# Side-chain replacements in a nanobody designed against AMS14_10825

The target was the nucleoid-associated protein AMS14_10825, from unclassified Planctomycetota.

Target sequence: MAGIGDLVGMMRNLGGLQAKVQAAQDELARQTAEGSAGGGMVIAKVNGRLDLVDLVIEPEMAGDDVELLQDMVKAAVCQAMDKARDLQRQEFSKLLGGMPLPPGLEGLLGQ

Starting nanobody, numbered sequentially along the chain: QVQLQESGGGLVQAGGSLRLSCAVSGSVFRIIDMGWYRQAPGKQREFVASITDDGRTFYRDSVKGRFTISRDNAKNTVYLQMNSLKPEDTAVYYCNANVVLYRGGSDSYLYWGQGTQVTVSS

Co-folded model of the target and the binder:
Amino acid sequence: MAGIGDLVGMMRNLGGLQAKVQAAQDELARQTAEGSAGGGMVIAKVNGRLDLVDLVIEPEMAGDDVELLQDMVKAAVCQAMDKARDLQRQEFSKLLGGMPLPPGLEGLLGQ
Amino acid sequence: QVQLQESGGGLVQAGGSLRLSCAVSGSVFRIIDMGWYRQAPGKQREFVASITDDGRTFYRDSVKGRFTISRDNAKNTVYLQMNSLKPEDTAVYYCNANVVLYRGGSDSYLYWGQGTQVTVSS
């Protein structure tokens, strides 16, 4: 854990931090992550802000087993979201120069 | 050029077992998702099982408990262990894969194999 001097330095730069958080959120909106199910017959794309931005289902999956298709869509979306959370962690790590995030700030990039 | 090659099909008695393999060859950076489909004469191709690169699996209800999908990432190969085979499992089995072709590429591409015949006699 960083010492008290590092915390004071961080507090002095709160205005700069707010601008950097906004820039990271903007960059995350431009990044995408992809999830897959059924060997690629269901594809979900999520951006770094966790918005679902695309869902592609090959027509062959539009059969009579709607429960299977629903499970595949959920899995593809969840996989894309897991990868998007990794993008968030990477941007957050860059924002802090590799230092651990102070308590209570972990959710700022996900907004 | 990416190619998928199935093997392990054949004729087997009801109640028997077969193990299908599908190897992905060619210039591939990462294989995200691999699956097995089957098509009986006069029917549409149907999903059998799939497995993602993080190990999540899906099965059609009629094969759940009898079929097991697995993958060997070092060999770029997916397997389908088929136990307690029934005549209704008779079909051409196709593998597919969702792959990323290049390091740093965000797009993925779907490829299909040519199929292997499985015949289950009563």

All structures and outcomes here were computed rather than measured, so every statement about binding is a prediction based on a modelled interface.

Trial 1. We begin with two replacements in the binder's CDR2, S50Y and D54S. S50 had rested against the target's G38 and hydrogen-bonded to its backbone, while D54 only grazed the target's Q79. Predicted affinity fell sharply from that of the starting design, which remained the running best. The variant could not be placed reliably. A tyrosine ring probably had no room where serine met the target's backbone, although the two replacements were not separated.

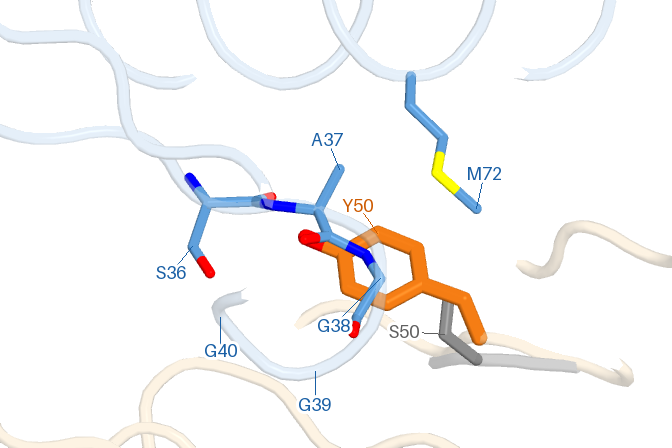
S50Y is overlaid on the earlier pose near target residues S36 to G40 and M72, with the old side chain gray, the new one orange and the target's residues blue. Dashes in these pictures mark polar contacts in a single prediction; the discussion ignores those that don't recur across predictions.

Trial 2. Next came S108T in CDR3, where the binder's serine had hydrogen-bonded to E34 on a target strand. Predicted affinity held level, and the running best stood. Threonine kept the bond and added some packing against E34. Its hydroxyl apparently did the same job, with the extra methyl group making little difference.

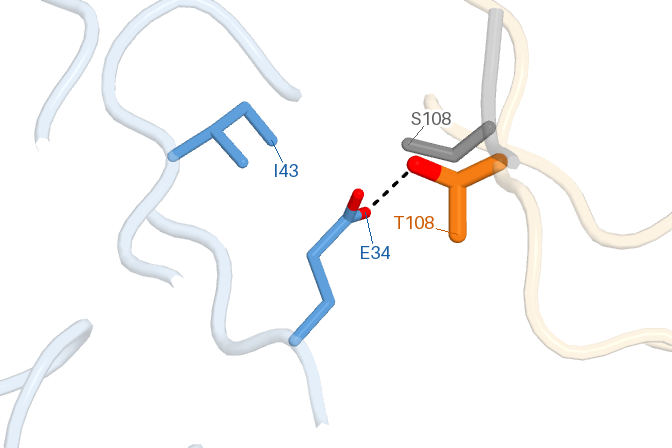
S108T is shown with the target's E34 and I43.

Trial 3. A97D put a negative charge on a CDR3 residue that had only brushed the target's G39. There was no appreciable change in predicted affinity, and the replacement was not kept. Aspartate touched G39 just as lightly, suggesting that this side chain had little part in the interface.

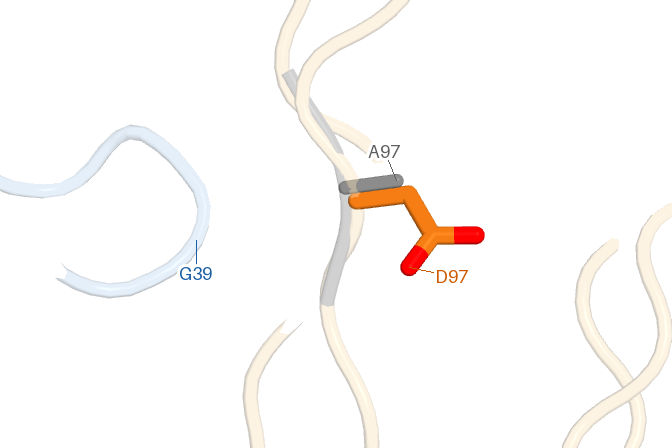
A97D is shown beside the target's G39.

Trial 4. N96A shortened the neighboring CDR3 residue, which had lain against the target's G39. Predicted affinity stayed about the same, so the starting design continued as the running best. Alanine made only faint contact with the target's G39 and M41, and the binder's N98 lost its backbone hydrogen bond to G39. Elsewhere, the binder's F47 gained contact with the target's G38 and M61, and its R56 bonded to the backbone of target S36. These gains and losses may have balanced.

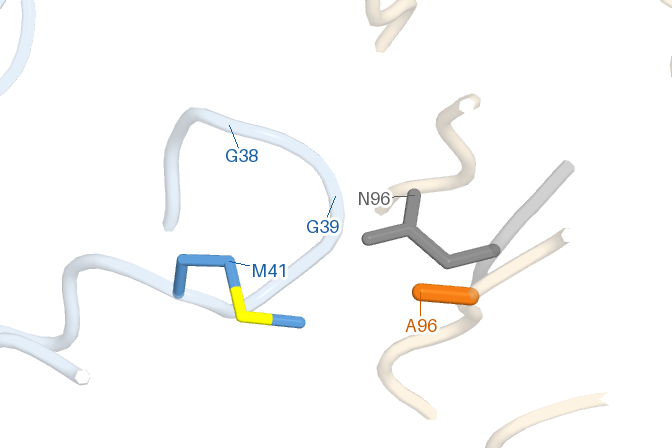
N96A is shown with the target's G38, G39 and M41.

Trial 5. S108K exchanged the binder's hydroxyl, which had bonded to the target's E34, for a long, positively charged side chain. Predicted affinity fell, and the lysine was dropped. It did form a salt bridge with E34, while the binder's F58 lost contact with the target's D71. A flexible lysine may pay more in lost motion and hydration than such a bridge returns, so pairing opposite charges need not help.

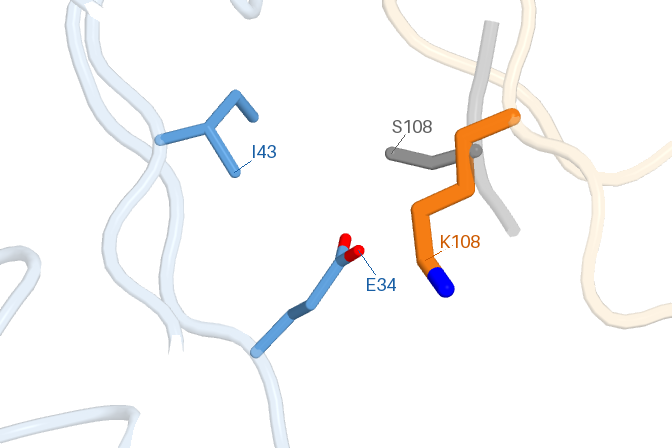
S108K is shown with the target's E34 and I43.

Trial 6. S50H and L110H introduced two histidines. In CDR2, S50 had bonded to the backbone of the target's G38, and in CDR3, L110 had leaned on the target's G40 and E58. The pair brought a large fall in predicted affinity and was discarded. No dependable arrangement of the complex emerged. A ring at position 50 may again have crowded the target's glycine loop, G38 to G40, but the loss of leucine could also have mattered.

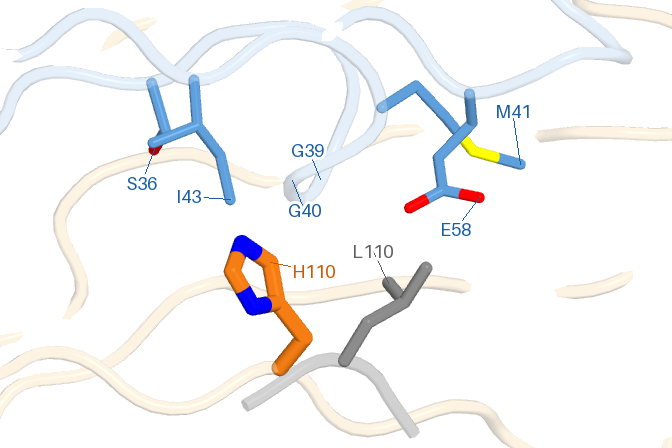
L110H is shown near target residues including G40, M41 and E58.

Trial 7. D33K reversed a charge in CDR1. The binder's aspartate had hydrogen-bonded to the target's S36 and to the backbone of A37, G38, G39 and G40, while sitting close against S36, A37 and G39. Predicted affinity fell steeply, leaving the running best unchanged. The model found no convincing fit for the variant. A carboxylate can accept hydrogen bonds from several backbone NH groups at once, which probably suited this loop, whereas lysine is longer and its charged tip can only donate them.

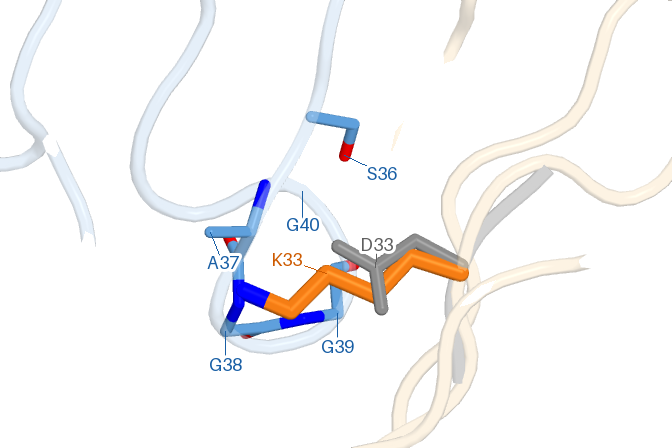
D33K is overlaid on the earlier pose beside target residues S36 to G40.

Trial 8. D33N and M34I were tried together in CDR1. D33 had made that cluster of bonds to target residues S36 to G40, and M34 had scarcely reached the target's G39. Here too predicted affinity fell a long way, and neither was kept. Asparagine bonded to the backbone of the target's S36, G38 and G39, but no longer to A37 or G40, and isoleucine remained peripheral. The binder's F47 gained contact with target M61, and its R60 formed a salt bridge with target D64. Since asparagine nearly matches aspartate in shape, the missing charge was a plausible cause, though M34I was not tested alone.

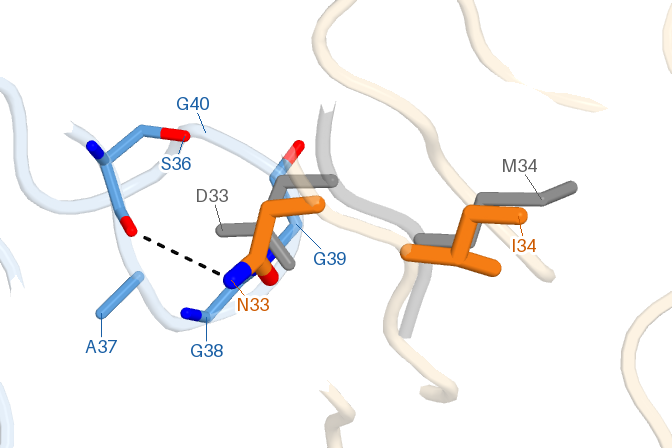
D33N and M34I are shown with target residues S36 to G40.

Trial 9. D33G removed the binder side chain that had bonded along the target's S36 and glycine loop. The fall in predicted affinity was large, and the running best stayed in place. No trustworthy complex was obtained. Glycine adds neither bulk nor positive charge, so the result suggested that aspartate supplied something the interface needed.

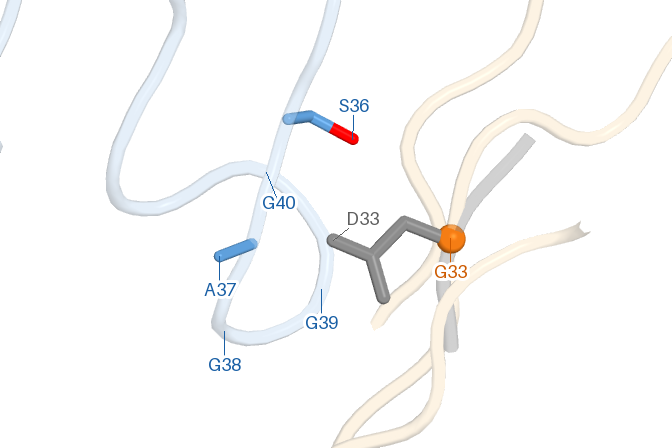
D33G is shown with target residues S36 to G40.

Trial 10. D33L was paired with Y59N in CDR2. D33 had been the binder's partner for the glycine loop, while Y59 had only skimmed L68 on a target helix. Predicted affinity fell far below that of the running best, and the pair was set aside. The binding position became uncertain. Leucine branches like aspartate but cannot hydrogen-bond through its side chain, so it probably left the loop's backbone unsatisfied. Any share due to Y59N was unknown.

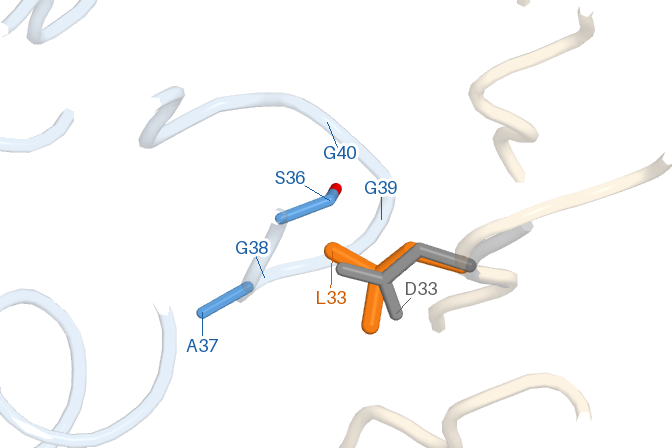
D33L is overlaid on the earlier pose beside target residues S36 to G40.

Trial 11. This trial combined F58Y in CDR2 with N98H in CDR3. F58 had lain against the target's helical D71, M72 and A75. N98 had hydrogen-bonded to the target's S36, touched G40 and made a backbone-to-backbone bond with G39. Predicted affinity fell heavily, and the variant was not carried forward. Tyrosine kept only a glancing contact with A75. Histidine retained the S36 bond and touched S36, G40 and I43, but the G39 bond was gone, as was the bond from the binder's D33 to G40. The added hydroxyl may have fitted poorly against the helix, or histidine may have disturbed the loop.

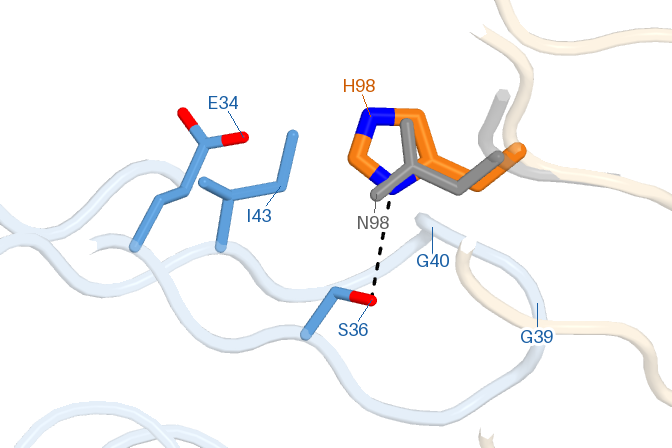
N98H is shown with target residues including S36, G39, G40 and I43.

Trial 12. T52W and L110F placed aromatic side chains in CDR2 and CDR3. T52 had lightly touched the target's S36 and Q79, and L110 had rested on its G40 and E58. A steep fall in predicted affinity left the running best as it was. The model could not settle on a complex. Either ring might have been too bulky for its site, and the trial could not tell them apart.

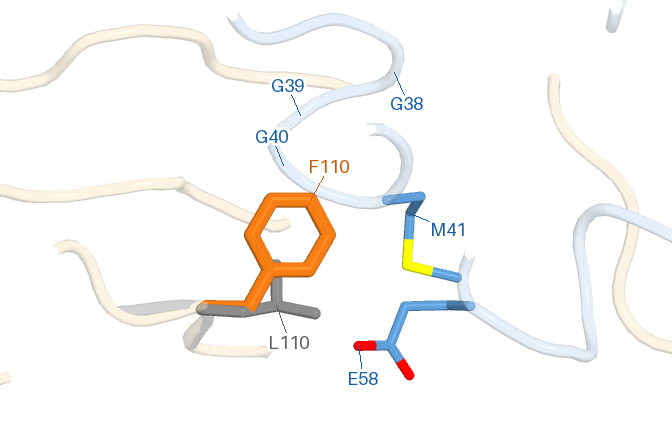
L110F is overlaid on the earlier pose near target residues G38 to M41 and E58.

Trial 13. N96S and S108P both lay in CDR3, where N96 had contacted the target's G39 and S108 had bonded to its E34. Predicted affinity fell, and both were left behind. Serine 96 bonded to the backbone of G39, while proline touched E34 without a hydrogen bond. As in trial 4, the binder's N98 lost its G39 bond and its F47 gained contact with G38 and M61. The binder's R60 also paired with target D64. Because position 96 had tolerated shortening, the lost hydroxyl or stiffer backbone at 108 seemed the likelier cause, though this was not isolated.

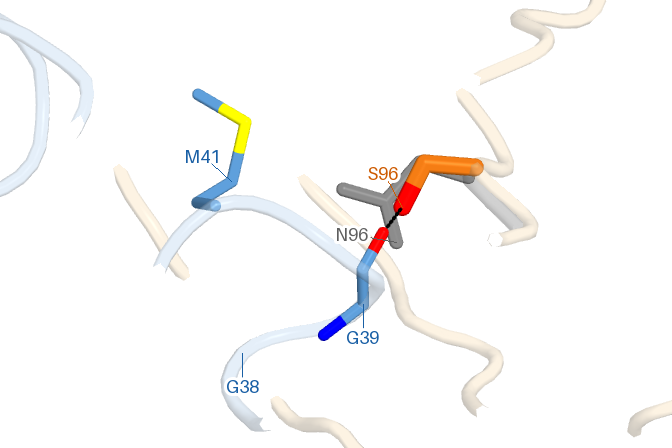
N96S is shown with the target's G38, G39 and M41.

Trial 14. I32D and D33L together moved the CDR1 aspartate back one position. I32 had made only marginal contact with the target's E34, S36, Q79 and K83, while D33 had bonded along the glycine loop. Predicted affinity fell sharply, and the running best was retained. The variant had no reliable placement. A carboxylate next door apparently could not stand in for the one at position 33.

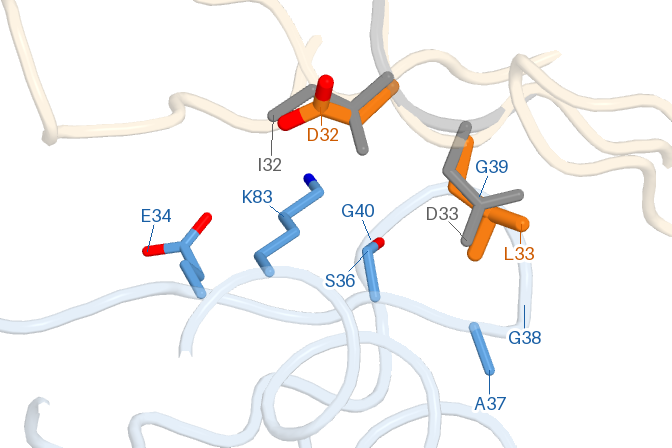
I32D and D33L are overlaid on the earlier pose near the target's E34, S36 to G40 and K83.

Trial 15. D33Q came with R56H in CDR2. Alongside D33's bonds to the glycine loop, the binder's R56 had bonded to the backbone of target A75 and lain against Q79. The result was a large fall in predicted affinity, so neither replacement stayed. Glutamine touched the target's S36 and G39 but bonded only to the G39 backbone, and histidine made no lasting contact. The binder's I32 picked up contacts with the target's G35, S36 and Q79, but its R45 lost a salt bridge to E60 and its N98 lost contacts with G39 and G40. The longer, neutral glutamine probably fitted the loop poorly, and losing arginine may have added to the cost.

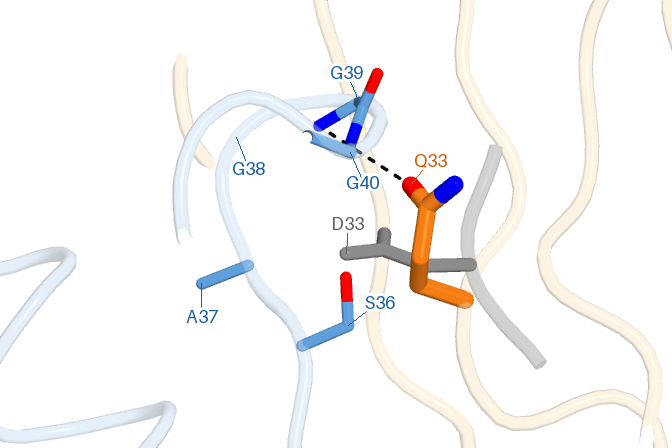
D33Q is shown with target residues S36 to G40.

Trial 16. D54V put a hydrophobic side chain at a CDR2 position that had just grazed the target's Q79. Predicted affinity was essentially unchanged, and valine was not adopted. It made no persistent contact with the target, so the position seemed to contribute little in this design.

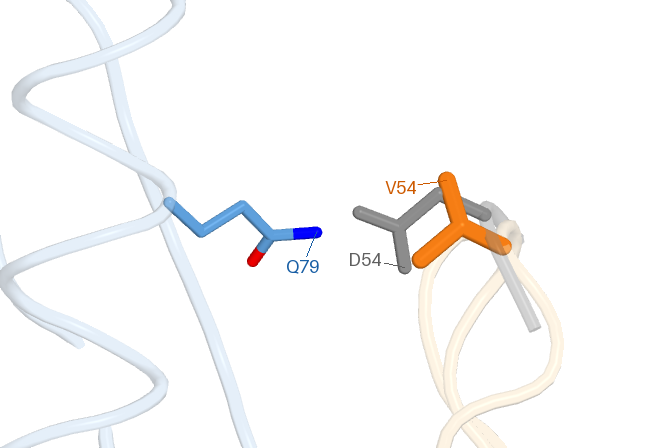
D54V is shown near the target's Q79.

Trial 17. I32P in CDR1 was combined with N98L in CDR3. I32 had brushed the target's E34, S36, Q79 and K83, while N98 had bonded to S36 and the G39 backbone and touched G40. Predicted affinity rose, and this variant became the running best. Proline had no sustained target contact. Leucine gave up the S36 bond, kept the backbone bond to G39, and nestled against G40 and I43. The binder's R56 gained bonds to the target's S36 backbone and Q79, although its D33 lost those to G38 and G40, and its E46 came near the like-charged target D64. Leucine may have offered I43 a better nonpolar partner than asparagine or histidine had, and proline may have steadied CDR1, but neither could be credited alone.

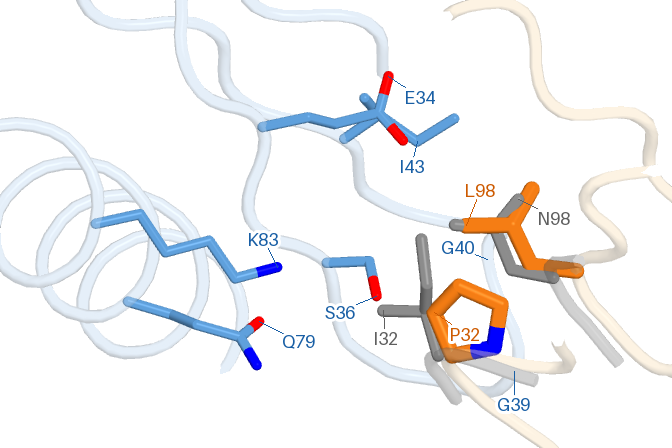
I32P and N98L are shown with target residues including S36, G39, G40, I43 and Q79.

Trial 18. On this new background, F58I replaced the CDR2 ring that had faced the target helix around D71, M72 and A75. Predicted affinity rose, making this the running best, with I32P and N98L retained. Isoleucine packed against M72 alone. The binder's Y37 gained contact with target G38, the backbone of its F47 bonded to D64, and its D54 bonded to Q79. Meanwhile the binder's R56 lost its bonds to S36 and Q79 and its contact with A75. A compact hydrophobic side chain may have let the surfaces settle together while still covering M72, which tyrosine had not done in trial 11.

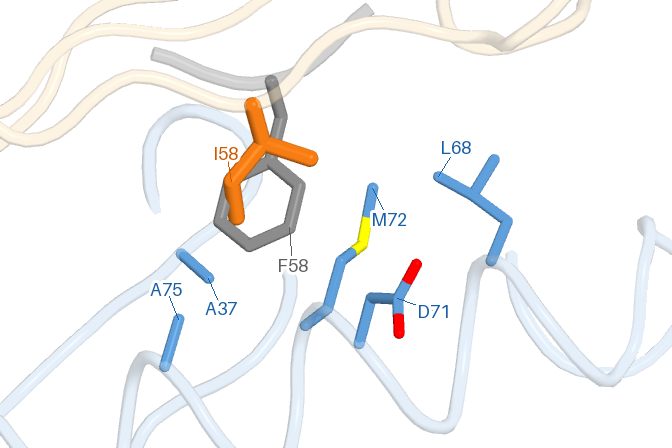
F58I is shown with target residues including L68, D71, M72 and A75.

Trial 19. R30S in CDR1 was paired with V100I in CDR3. R30 had sat near the target's K83, another positive charge, and V100 had made no regular target contact. Predicted affinity remained level with the running best, and neither was kept. Both new side chains stayed clear of the target. The repulsion that was removed had presumably been weak.

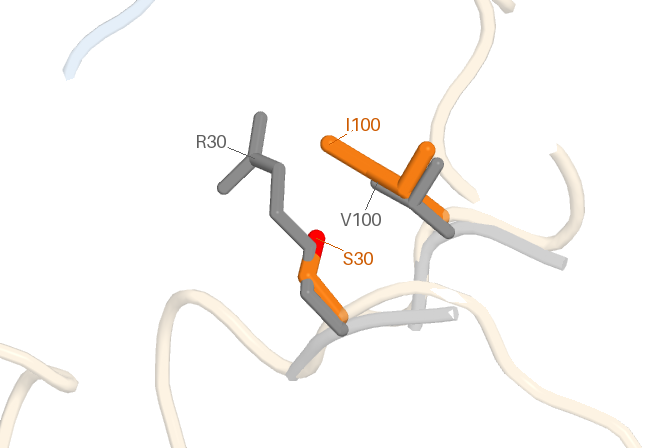
R30S and V100I are shown with no target residue close enough to be drawn.

The best design overall came from trial 18 and carried I32P, F58I and N98L. Its predicted affinity was far above that of the starting design, and its interface was modelled with confidence.

Final sequence: QVQLQESGGGLVQAGGSLRLSCAVSGSVFRIPDMGWYRQAPGKQREFVASITDDGRTIYRDSVKGRFTISRDNAKNTVYLQMNSLKPEDTAVYYCNALVVLYRGGSDSYLYWGQGTQVTVSS

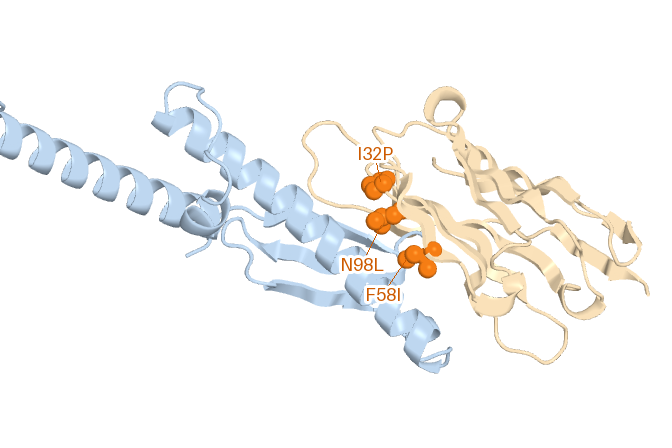
The whole final complex is shown with the target pale blue, the binder pale orange and the side chains that differ from the start as orange spheres.

So what did this target want from a binder? Above all, the predictions favored a short, negatively charged side chain at binder position 33, facing the target's S36 and glycine loop. Every variant without D33 had far lower predicted affinity. Around that loop, the binder's Y37, S50 and N96 bonded to the G38 backbone in the final model. The predictions favored keeping position 50 small, though rings there were only tested alongside other replacements, while position 96 tolerated alanine.

Beside this polar center, the predictions favored aliphatic side chains: the binder's I58 against target M72, and its L98 against G40 and I43, the latter introduced together with P32. The binder's L110 and W112 covered target M41, and its F47 met L68 and M72. At binder position 108, a small hydroxyl-bearing residue, serine or threonine, suited target E34. The binder's R45, R56 and R60 formed salt bridges with the target's E60, D82 and D64, although none was tested individually.

The predictions argued against any of the tested substitutes for D33 and against lysine at 108. Less certainly, because these came in pairs, they disfavored rings at binder positions 50, 52, 98 and 110, tyrosine at 58 and proline at 108. The replacements at 30, 97 and 100, and valine at 54, left predicted affinity much as it was.